# Reading the interface of a minibinder against bacterial rhodanese

The starting design was a helical minibinder of 64 residues, which lay with its first and third helices against a bacterial rhodanese. Nothing was tested at the bench: all structures and effects on binding were computed predictions.

Target sequence: MEILTSKQMVALAKQDIQEVDVNKANEMIKDSKTLIVDVREPGEFAEGHIAGAVNVPRGVLEFKLDPENSKELEHLQKKDLPMLVYCRSGSRSALAVQSIQKLGYSLAVSMIGGMEQWSKDGLPATCK

Starting binder: SESEREEEVARELVRALRSTTDYAELARRIEELLASPAFRDPRARQRLQLALDRAEILERRAQQ

The predicted pose of the binder on its target:
């Protein structure tokens, strides 16, 4: 059994998932049906996030997105819609996308650089 | 409408990612639609492009 570092786990996840940079992400969300999921903790979300994002912290994501487990977020459980998944820097979201692809979210993508790159590039954020 | 038909075709091919055993064939079918000048709806095209990229990843994994 090989023991991995977190960096190695993220690198392996990135081989199995789709990623988009912040410019492509911004284009994707022009379609109002694109689902936007922020997997950071609630405190991070409250300080600024992409408009229209739903906060689903990484630690509960698979359970909230499994229709066999929860009906709370039925609007996010649309597996045939594009889903932009992001975190602070792109590592948590890469692991998240790798995981939820197993639940059938085939169009989920992770945003490279996360909220940090989004903000650095001057793209709009909201606290609401 | 024609846009609604194209969205339904895209939805069907996205669903096929979850059930197909031949990702290369599915990718080929998606490429054919994306190359067609008659398939125009931007939303359907975005979803098919994402599905194509996903099918290509799955095909590479199946060959390992």
């Amino acid at each position: 059994m090989e023991i991995l570092t977190s960096k190695q786990m993220v690198a392996l996840a990135k081989q199995d998932i789709q990623e988009v940079d912040v410019n492509k992400a911004n284009e994707m969300i022009k379609d109002s049906k694109t689902l936007i999921v922020d997997v950071r903790e609630p405190g991070e979300f409250a300080e600024g996030h992409i408009a229209g994002a739903v906060n689903v912290p990484r630690g509960v994501l698979e359970f909230k997105l499994d229709p066999e487990n929860s009906k709370e977020l039925e609007h996010l459980q649309k597996k045939d819609l594009p889903m932009l998944v992001y975190c602070r820097s792109g590592s948590r979201s890469a692991l998240a996308v790798q995981s939820i692809q197993k639940l059938g979210y085939s169009l989920a993508v992770s945003m490279i650089g996360g909220m940090e790159q989004w903000s650095k590039d001057g793209l709009p954020a909201t606290c609401k | 409408s024609e846009s609604e038909r194209e969205e339904e075709v895209a939805r069907e091919l996205v669903r096929a990612l979850r059930s197909t055993t031949d990702y290369a064939e599915l990718a080929r079918r998606i490429e054919e639609l994306l190359a067609s000048p008659a398939f125009r709806d931007p939303r359907a095209r975005q979803r098919l492009q994402l599905a194509l990229d996903r099918a290509e990843i799955l095909e590479r994994r199946a060959q390992q």

On binder helix 1, Arg11, Val14 and Arg15 gathered around target Asp80, while Leu17 and Arg18 met the target loop bearing Gly104 and Ser106. Helix 3 ran from target Asp31, across the nonpolar side chains of Met28, Pro82 and Leu107, to a polar patch formed by Asp16, Gln18 and Gln101. Each mutant was made from, and compared with, the best design so far, called the template.

## 1. Arg54 to Tyr

Binder Arg54, on helix 3, hydrogen-bonded to the backbone of target Asp16 and to Gln101, against which it also packed. With tyrosine there, predicted affinity was far lower. No reliable pose emerged, but a rigid phenol probably could not bridge both partners as a flexible arginine did.

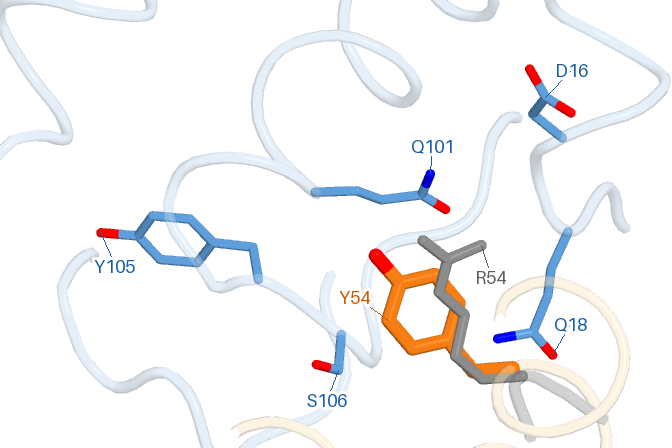
Arg54 to Tyr, overlaid on the template pose, with the old side chain gray, the new one orange and target residues, including Asp16 and Gln101, blue. These views use one predicted model apiece and draw its polar contacts as dashes; a bond that most other predictions lack is treated as absent in the text.

## 2. Arg43 to His and Arg54 to Asn

On helix 3, Arg43 formed a salt bridge with target Asp31, and Arg54 linked target Asp16 and Gln101. The double mutant ranked far worse and could not be placed with confidence. Both replacements were shorter and largely uncharged, so either may have fallen short of its partners.

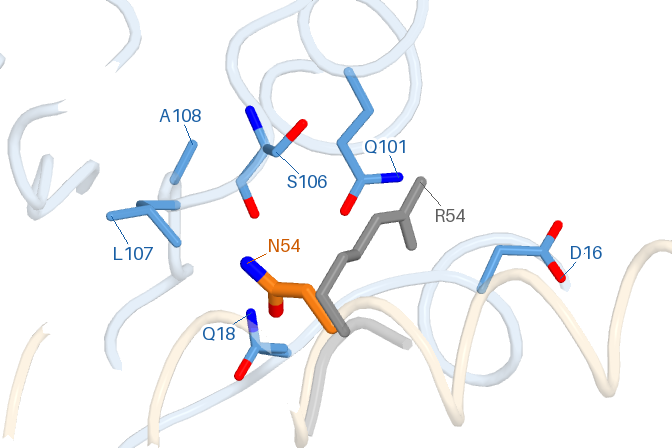
Arg54 to Asn, overlaid on the template pose near target Asp16, Gln18 and Gln101.

## 3. Leu17 to Gly

Leu17, on helix 1, rested against target Ser106. Glycine was predicted to weaken binding greatly, and the binder's position became uncertain. Removing the side chain likely cost packing, and glycine's flexibility may also have loosened the helix.

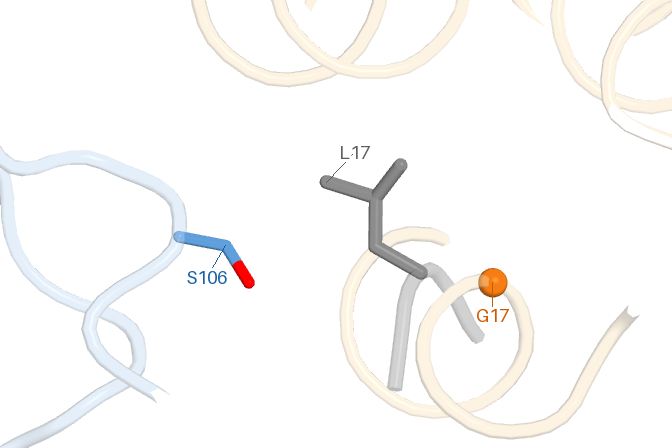
Leu17 to Gly, overlaid on the template pose beside target Ser106.

## 4. Leu50 to Val

Leu50, in the middle of helix 3, lay against target Pro82 and Leu107. Predicted binding was sharply reduced with valine. There was no trustworthy pose to inspect, though a shorter side chain that branches near the backbone would plausibly fit this nonpolar patch less well.

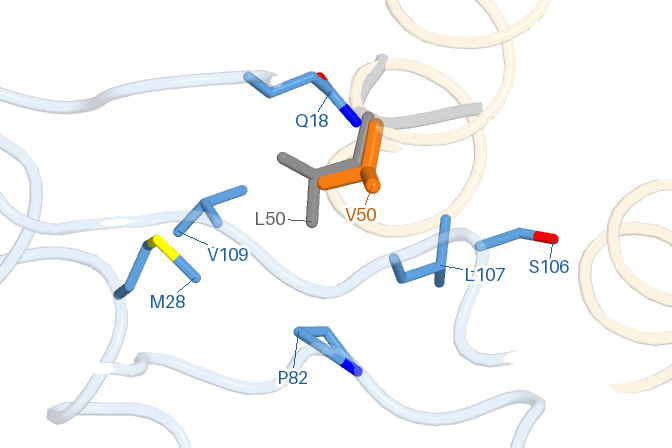
Leu50 to Val, overlaid on the template pose near target Pro82 and Leu107.

## 5. Ser19 to Glu, Arg43 to His, Gln46 to Glu and Asp53 to Arg

Ser19, on helix 1, had no lasting target contact, while Arg43, Gln46 and Asp53, on helix 3, met target Asp31, Met28 and Gln18, respectively. This mutant ranked far worse and yielded no dependable pose. An added negative charge near target Met28 and Asp31 may have hurt, but the four effects could not be separated.

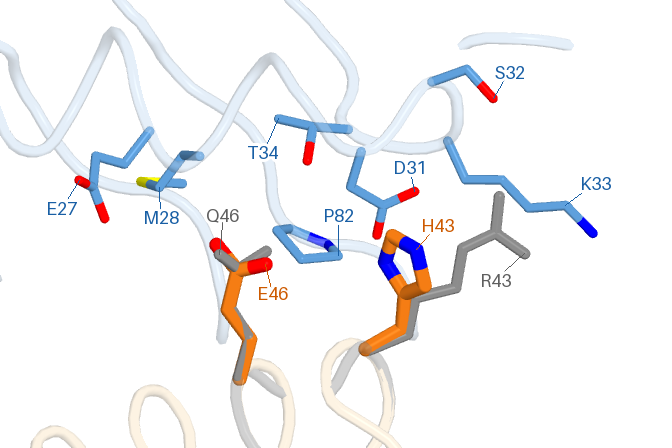
Gln46 to Glu and Arg43 to His, overlaid on the template pose near target Met28 and Asp31.

## 6. Arg18 to Lys

Binder Arg18, on helix 1, leaned on target Gly104. Lysine gave a much lower predicted affinity, with no well-defined placement. Since the charge was preserved, shape or hydrogen-bonding geometry probably mattered more beside this loop.

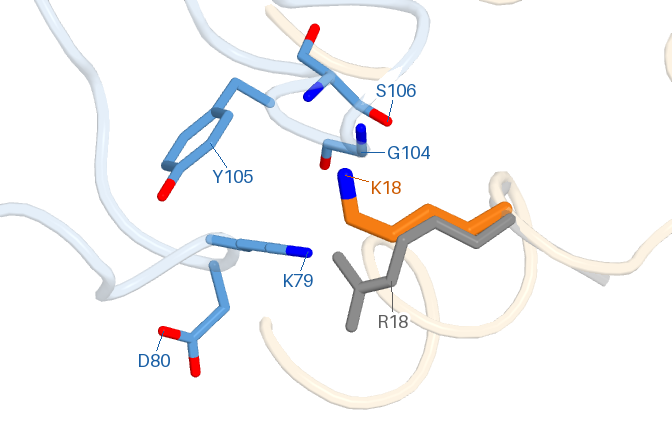
Arg18 to Lys, overlaid on the template pose near target Gly104 and Ser106.

## 7. Asp53 to Arg

Binder Asp53, which lay against the target's strand residue Gln18, was now changed alone. The modelled interface deteriorated severely. The binder took up a different pose, with Arg53 against target Ser106, suggesting that the long cationic side chain did not suit the original site.

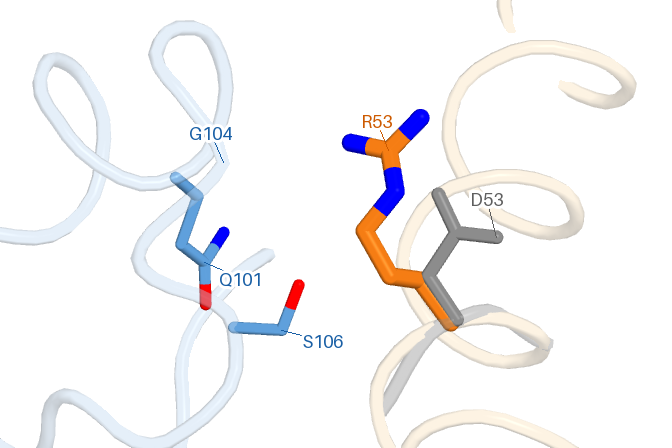
Asp53 to Arg, with the template overlaid on the mutant's pose near target Gln101, Gly104 and Ser106.

## 8. Asp53 to Gly

Here the side chain that touched target Gln18 was removed altogether. The mutant ranked far below the template, and its pose was unresolved. Lost contact and a more flexible helix were both plausible causes.

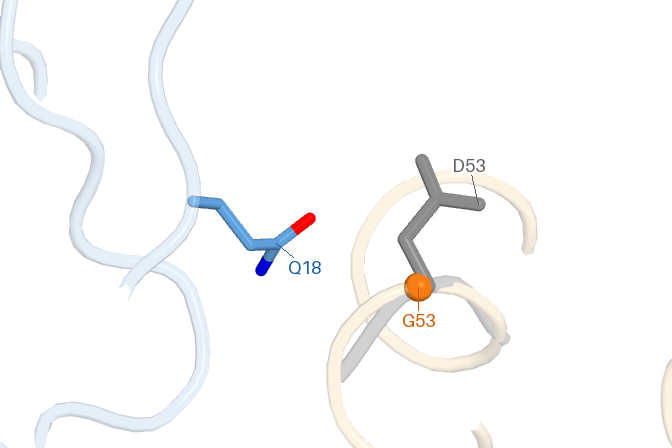
Asp53 to Gly, overlaid on the template pose beside target Gln18.

## 9. Leu17 to Ile and Arg47 to Ile

Binder Leu17 touched target Ser106, while Arg47, on helix 3, paired with target Asp31 and stretched over Pro82 and Leu107. Predicted binding was improved, and this mutant became the template.

Ile17 still met target Ser106, and Ile47 sat against target Pro82, without the salt bridge. Elsewhere, binder Arg54 gained packing against target Ser106, and binder Gln46 eased away from target Met28. A compact hydrophobic residue may have suited the surface at Pro82 better than a charged one, although neither mutation was tested alone.

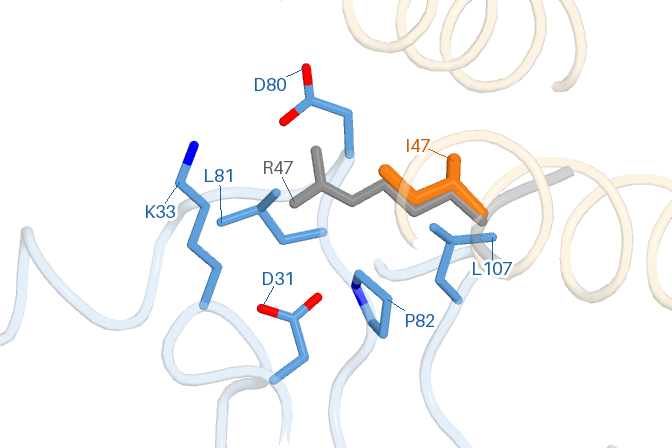
Arg47 to Ile, near target Asp31, Pro82 and Leu107.

## 10. Arg18 to Asn, Arg43 to Gln, Gln46 to Leu and Asp53 to Asn

In the new template, Arg18 only grazed target Lys79, Gly104 and Ser106. Arg43 paired with target Asp31 but stood close to the like charge of Lys33. Gln46 merely brushed the area around target Met28, and Asp53 lay against target Gln18. Together, the mutations were predicted to strengthen binding, and all four were carried forward.

Asn18 hydrogen-bonded to target Ser106 and the Gly104 backbone, Gln43 to target Ser32, and Asn53 to target Gln18. Leu46 settled against target Met28 and Pro82. The gain may have come from any mix of new amide hydrogen bonds, relieved charge repulsion and fuller nonpolar packing.

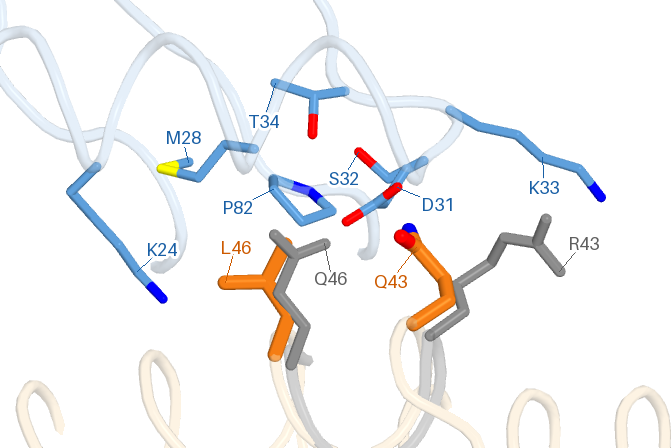
Arg43 to Gln and Gln46 to Leu, near target Met28, Ser32, Lys33 and Pro82.

## 11. Val14 to Ile and Arg61 to Tyr

Val14, on helix 1, contacted target Asp80 and Leu107, while Arg61, near the end of helix 3, scarcely reached target Asp16. Predicted affinity was far lower for this pair. Ile14 kept the same partners and Tyr61 hydrogen-bonded to target Asp16, but binder Arg15 lost its salt bridge to target Asp80, and Gln43 its packing against target Ser32. Extra bulk at either site may have nudged the helices.

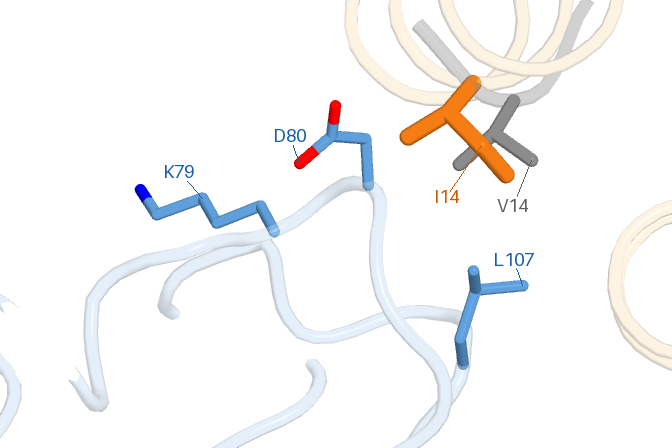
Val14 to Ile, near target Lys79, Asp80 and Leu107.

## 12. Glu7 to Met

Glu7, early in helix 1, formed a salt bridge with target Lys33 in the template. The methionine mutant ranked better and became the next template. Met7 had no persistent target contact. Binder Val14 and Arg15 also lost their interactions with target Asp80, and Asn18 its hydrogen bond to the target Gly104 backbone. The contacts did not explain the gain.

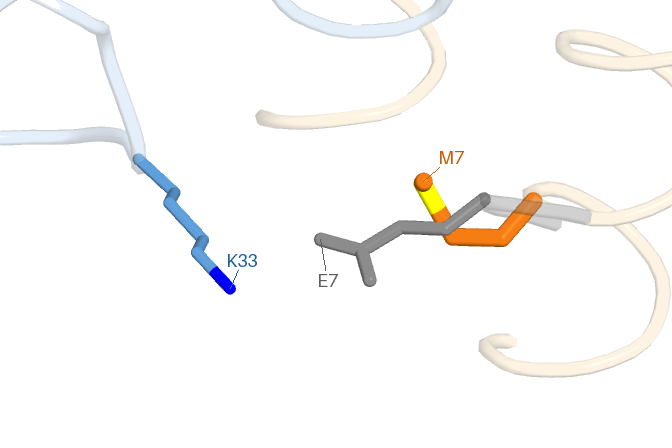
Glu7 to Met, shown with target Lys33.

## 13. Val14 to Thr, Gln43 to Ile, Leu46 to Met and Leu50 to Ile

Binder Val14 touched target Leu107, and Gln43 lay along target Ser32 and Lys33, bonding to the latter's backbone. Leu46 covered target Met28 and Pro82, while Leu50 met target Pro82 and Leu107 and made a backbone hydrogen bond to Gln18. Predicted binding was reduced.

Thr14 added contact with target Asp80, Arg15 regained its salt bridge there, and Met46 kept leucine's partners. However, Ile43 shifted to target Asp31 with no hydrogen bond, and Ile50 lost target Pro82. Those losses may have outweighed the gains.

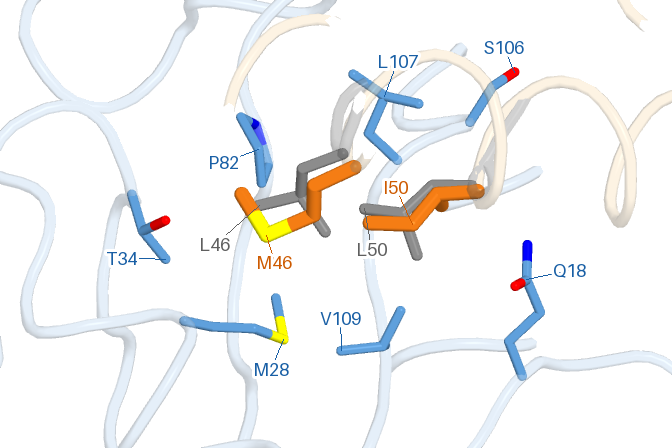
Leu50 to Ile and Leu46 to Met, near target Met28, Pro82 and Leu107.

## 14. Arg11 to Lys, Leu50 to Phe, Arg60 to Asp and Arg61 to Lys

Binder Arg11 rested on target Asp80, and Leu50 on target Pro82 and Leu107. Late in helix 3, Arg60 bonded to the backbone of target Gln15, and Arg61 paired with target Asp16. The mutant ranked far worse.

Both lysines kept their partners, but Asp60 made no stable contact. Phe50 left leucine's site for target Gln18, Val20, Met28 and Val109, and binder Gln43 and Leu46 lost contacts, although helix 1 regained some. The ring may have displaced helix 3, and the lost Arg60 bond could have added to the cost.

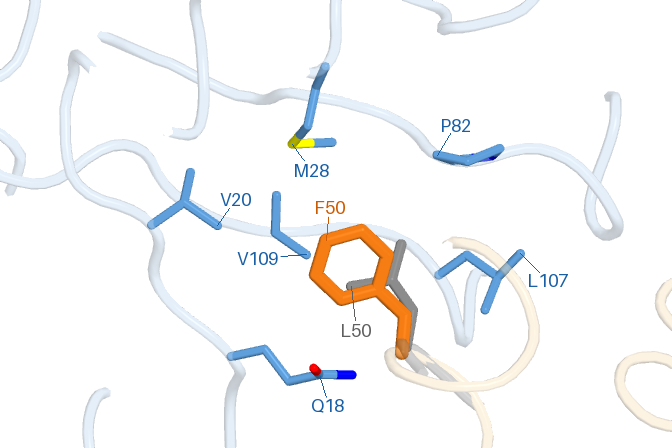
Leu50 to Phe, near target Gln18, Val20, Met28 and Val109.

## 15. Val14 to Phe and Asn53 to Thr

Binder Val14 sat against target Leu107, and Asn53 hydrogen-bonded to target Gln18. These mutations were predicted to weaken binding substantially. Phe14 extended to target Ser106, which binder Ile17 no longer touched, and Thr53 met target Gln18 without a hydrogen bond. Crowding on helix 1, the missing bond, or both could have been responsible.

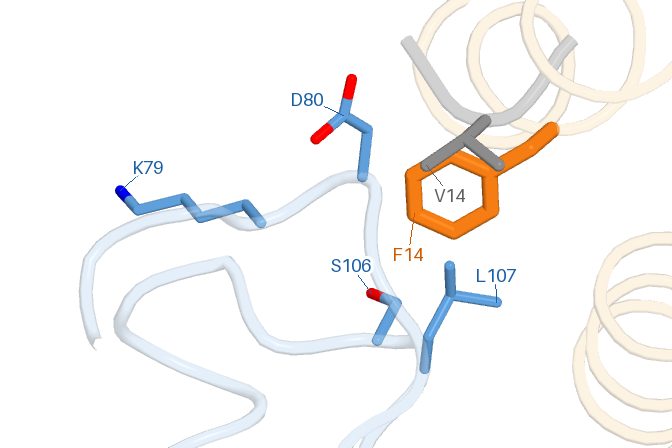
Val14 to Phe, near target Asp80, Ser106 and Leu107.

## 16. Ile57 to Leu

Ile57, on helix 3, packed against target Asp16 and Ile17. Predicted binding was essentially unchanged, and the template was retained. Leu57 still touched target Ile17, but neither it nor binder Arg61 packed against target Asp16, suggesting some tolerance in the packing at this end.

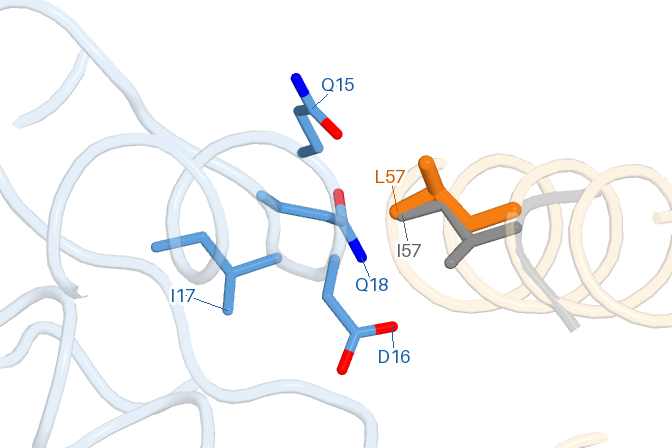
Ile57 to Leu, near target Asp16 and Ile17.

## 17. Leu50 to Tyr

Binder Leu50, seated on target Pro82 and Leu107, was exchanged for an aromatic residue with no accompanying mutation. The modelled interface deteriorated greatly. Tyr50 kept the backbone hydrogen bond but packed against target Gln18, Val20 and Val109. Binder Gln43 lost its hold on target Ser32 and Lys33, even as Arg15 and Asn18 regained contacts. The resemblance to Phe50 suggested that a ring could not occupy leucine's site and disturbed the helix further along.

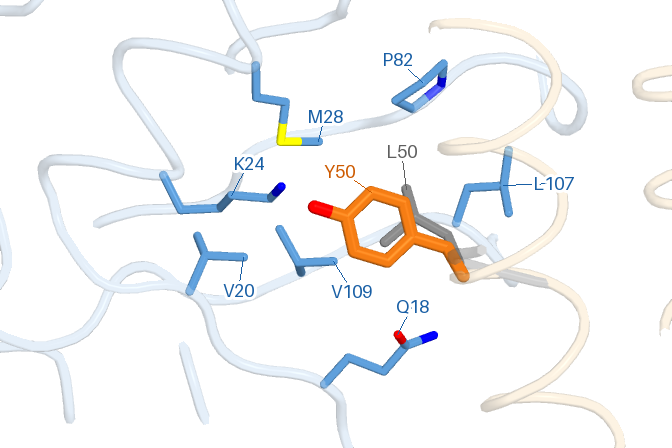
Leu50 to Tyr, near target Gln18, Val20, Pro82 and Val109.

## 18. Leu46 to Ile and Arg60 to Lys

Binder Leu46 lay on target Met28 and Pro82, and Arg60 bonded to the target Gln15 backbone. Predicted affinity was lower. Neither new side chain held a steady contact, binder Gln43 slid toward target Asp31, and Arg11 came near the like charge of target Lys33. Both mutations preserved chemical class, so altered shape or reach was the likely cost.

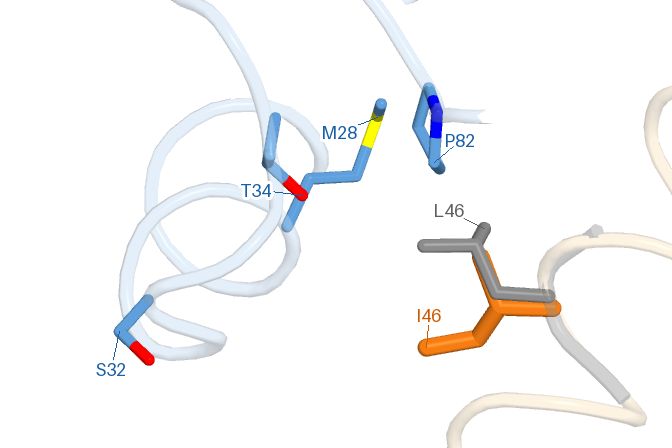
Leu46 to Ile, near target Met28, Thr34 and Pro82.

## The final design and what this target wants

The best design was mutant 12, which ranked far better than the start and had a confidently predicted interface. It carried Glu7 to Met, Leu17 to Ile, Arg18 to Asn, Arg43 to Gln, Gln46 to Leu, Arg47 to Ile and Asp53 to Asn.

Final binder: SESEREMEVARELVRAINSTTDYAELARRIEELLASPAFRDPQARLILQLALNRAEILERRAQQ

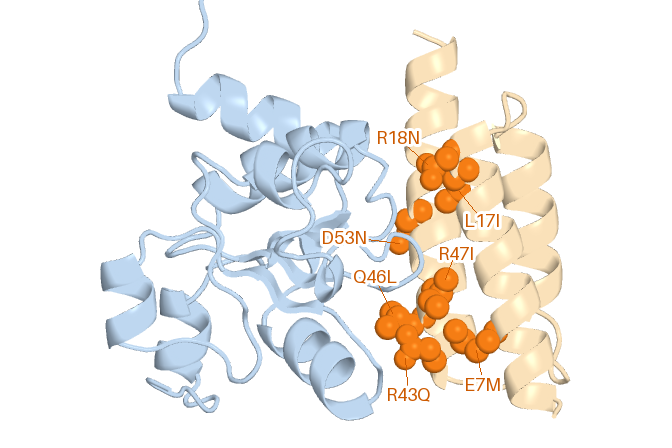
The final complex, with the target pale blue, the binder pale orange and side chains that differ from the start as orange spheres.

The predictions favored an aliphatic centre on helix 3, with Leu46, Ile47 and Leu50 covering target Met28, Pro82 and Leu107. Shape appeared critical at position 50, where every mutant that replaced leucine ranked worse. On helix 1, they favored Val14 against target Leu107 and a hydrophobic residue such as Ile17 against target Ser106. Methionine was preferred to glutamate at position 7, for no evident reason.

Around that centre, the favored design used neutral amides: Asn18 for target Ser106, Gln43 for the target Lys33 backbone and Asn53 for target Gln18. These arrived together, so their separate worth remained unknown. It also kept Arg54, Arg60 and Arg61 for the polar patch at target Gln15, Asp16 and Gln101, with the clearest evidence for Arg54, while position 57 accepted isoleucine or leucine.

The single mutations that the predictions warned against were glycine at binder position 17 or 53, lysine at 18, valine or tyrosine at 50, arginine at 53 and tyrosine at 54. Larger residues at 14 were also disfavored, though only tested in combination. Overall, predicted binding seemed to depend more on close fit and well-placed hydrogen bonds than on keeping every salt bridge.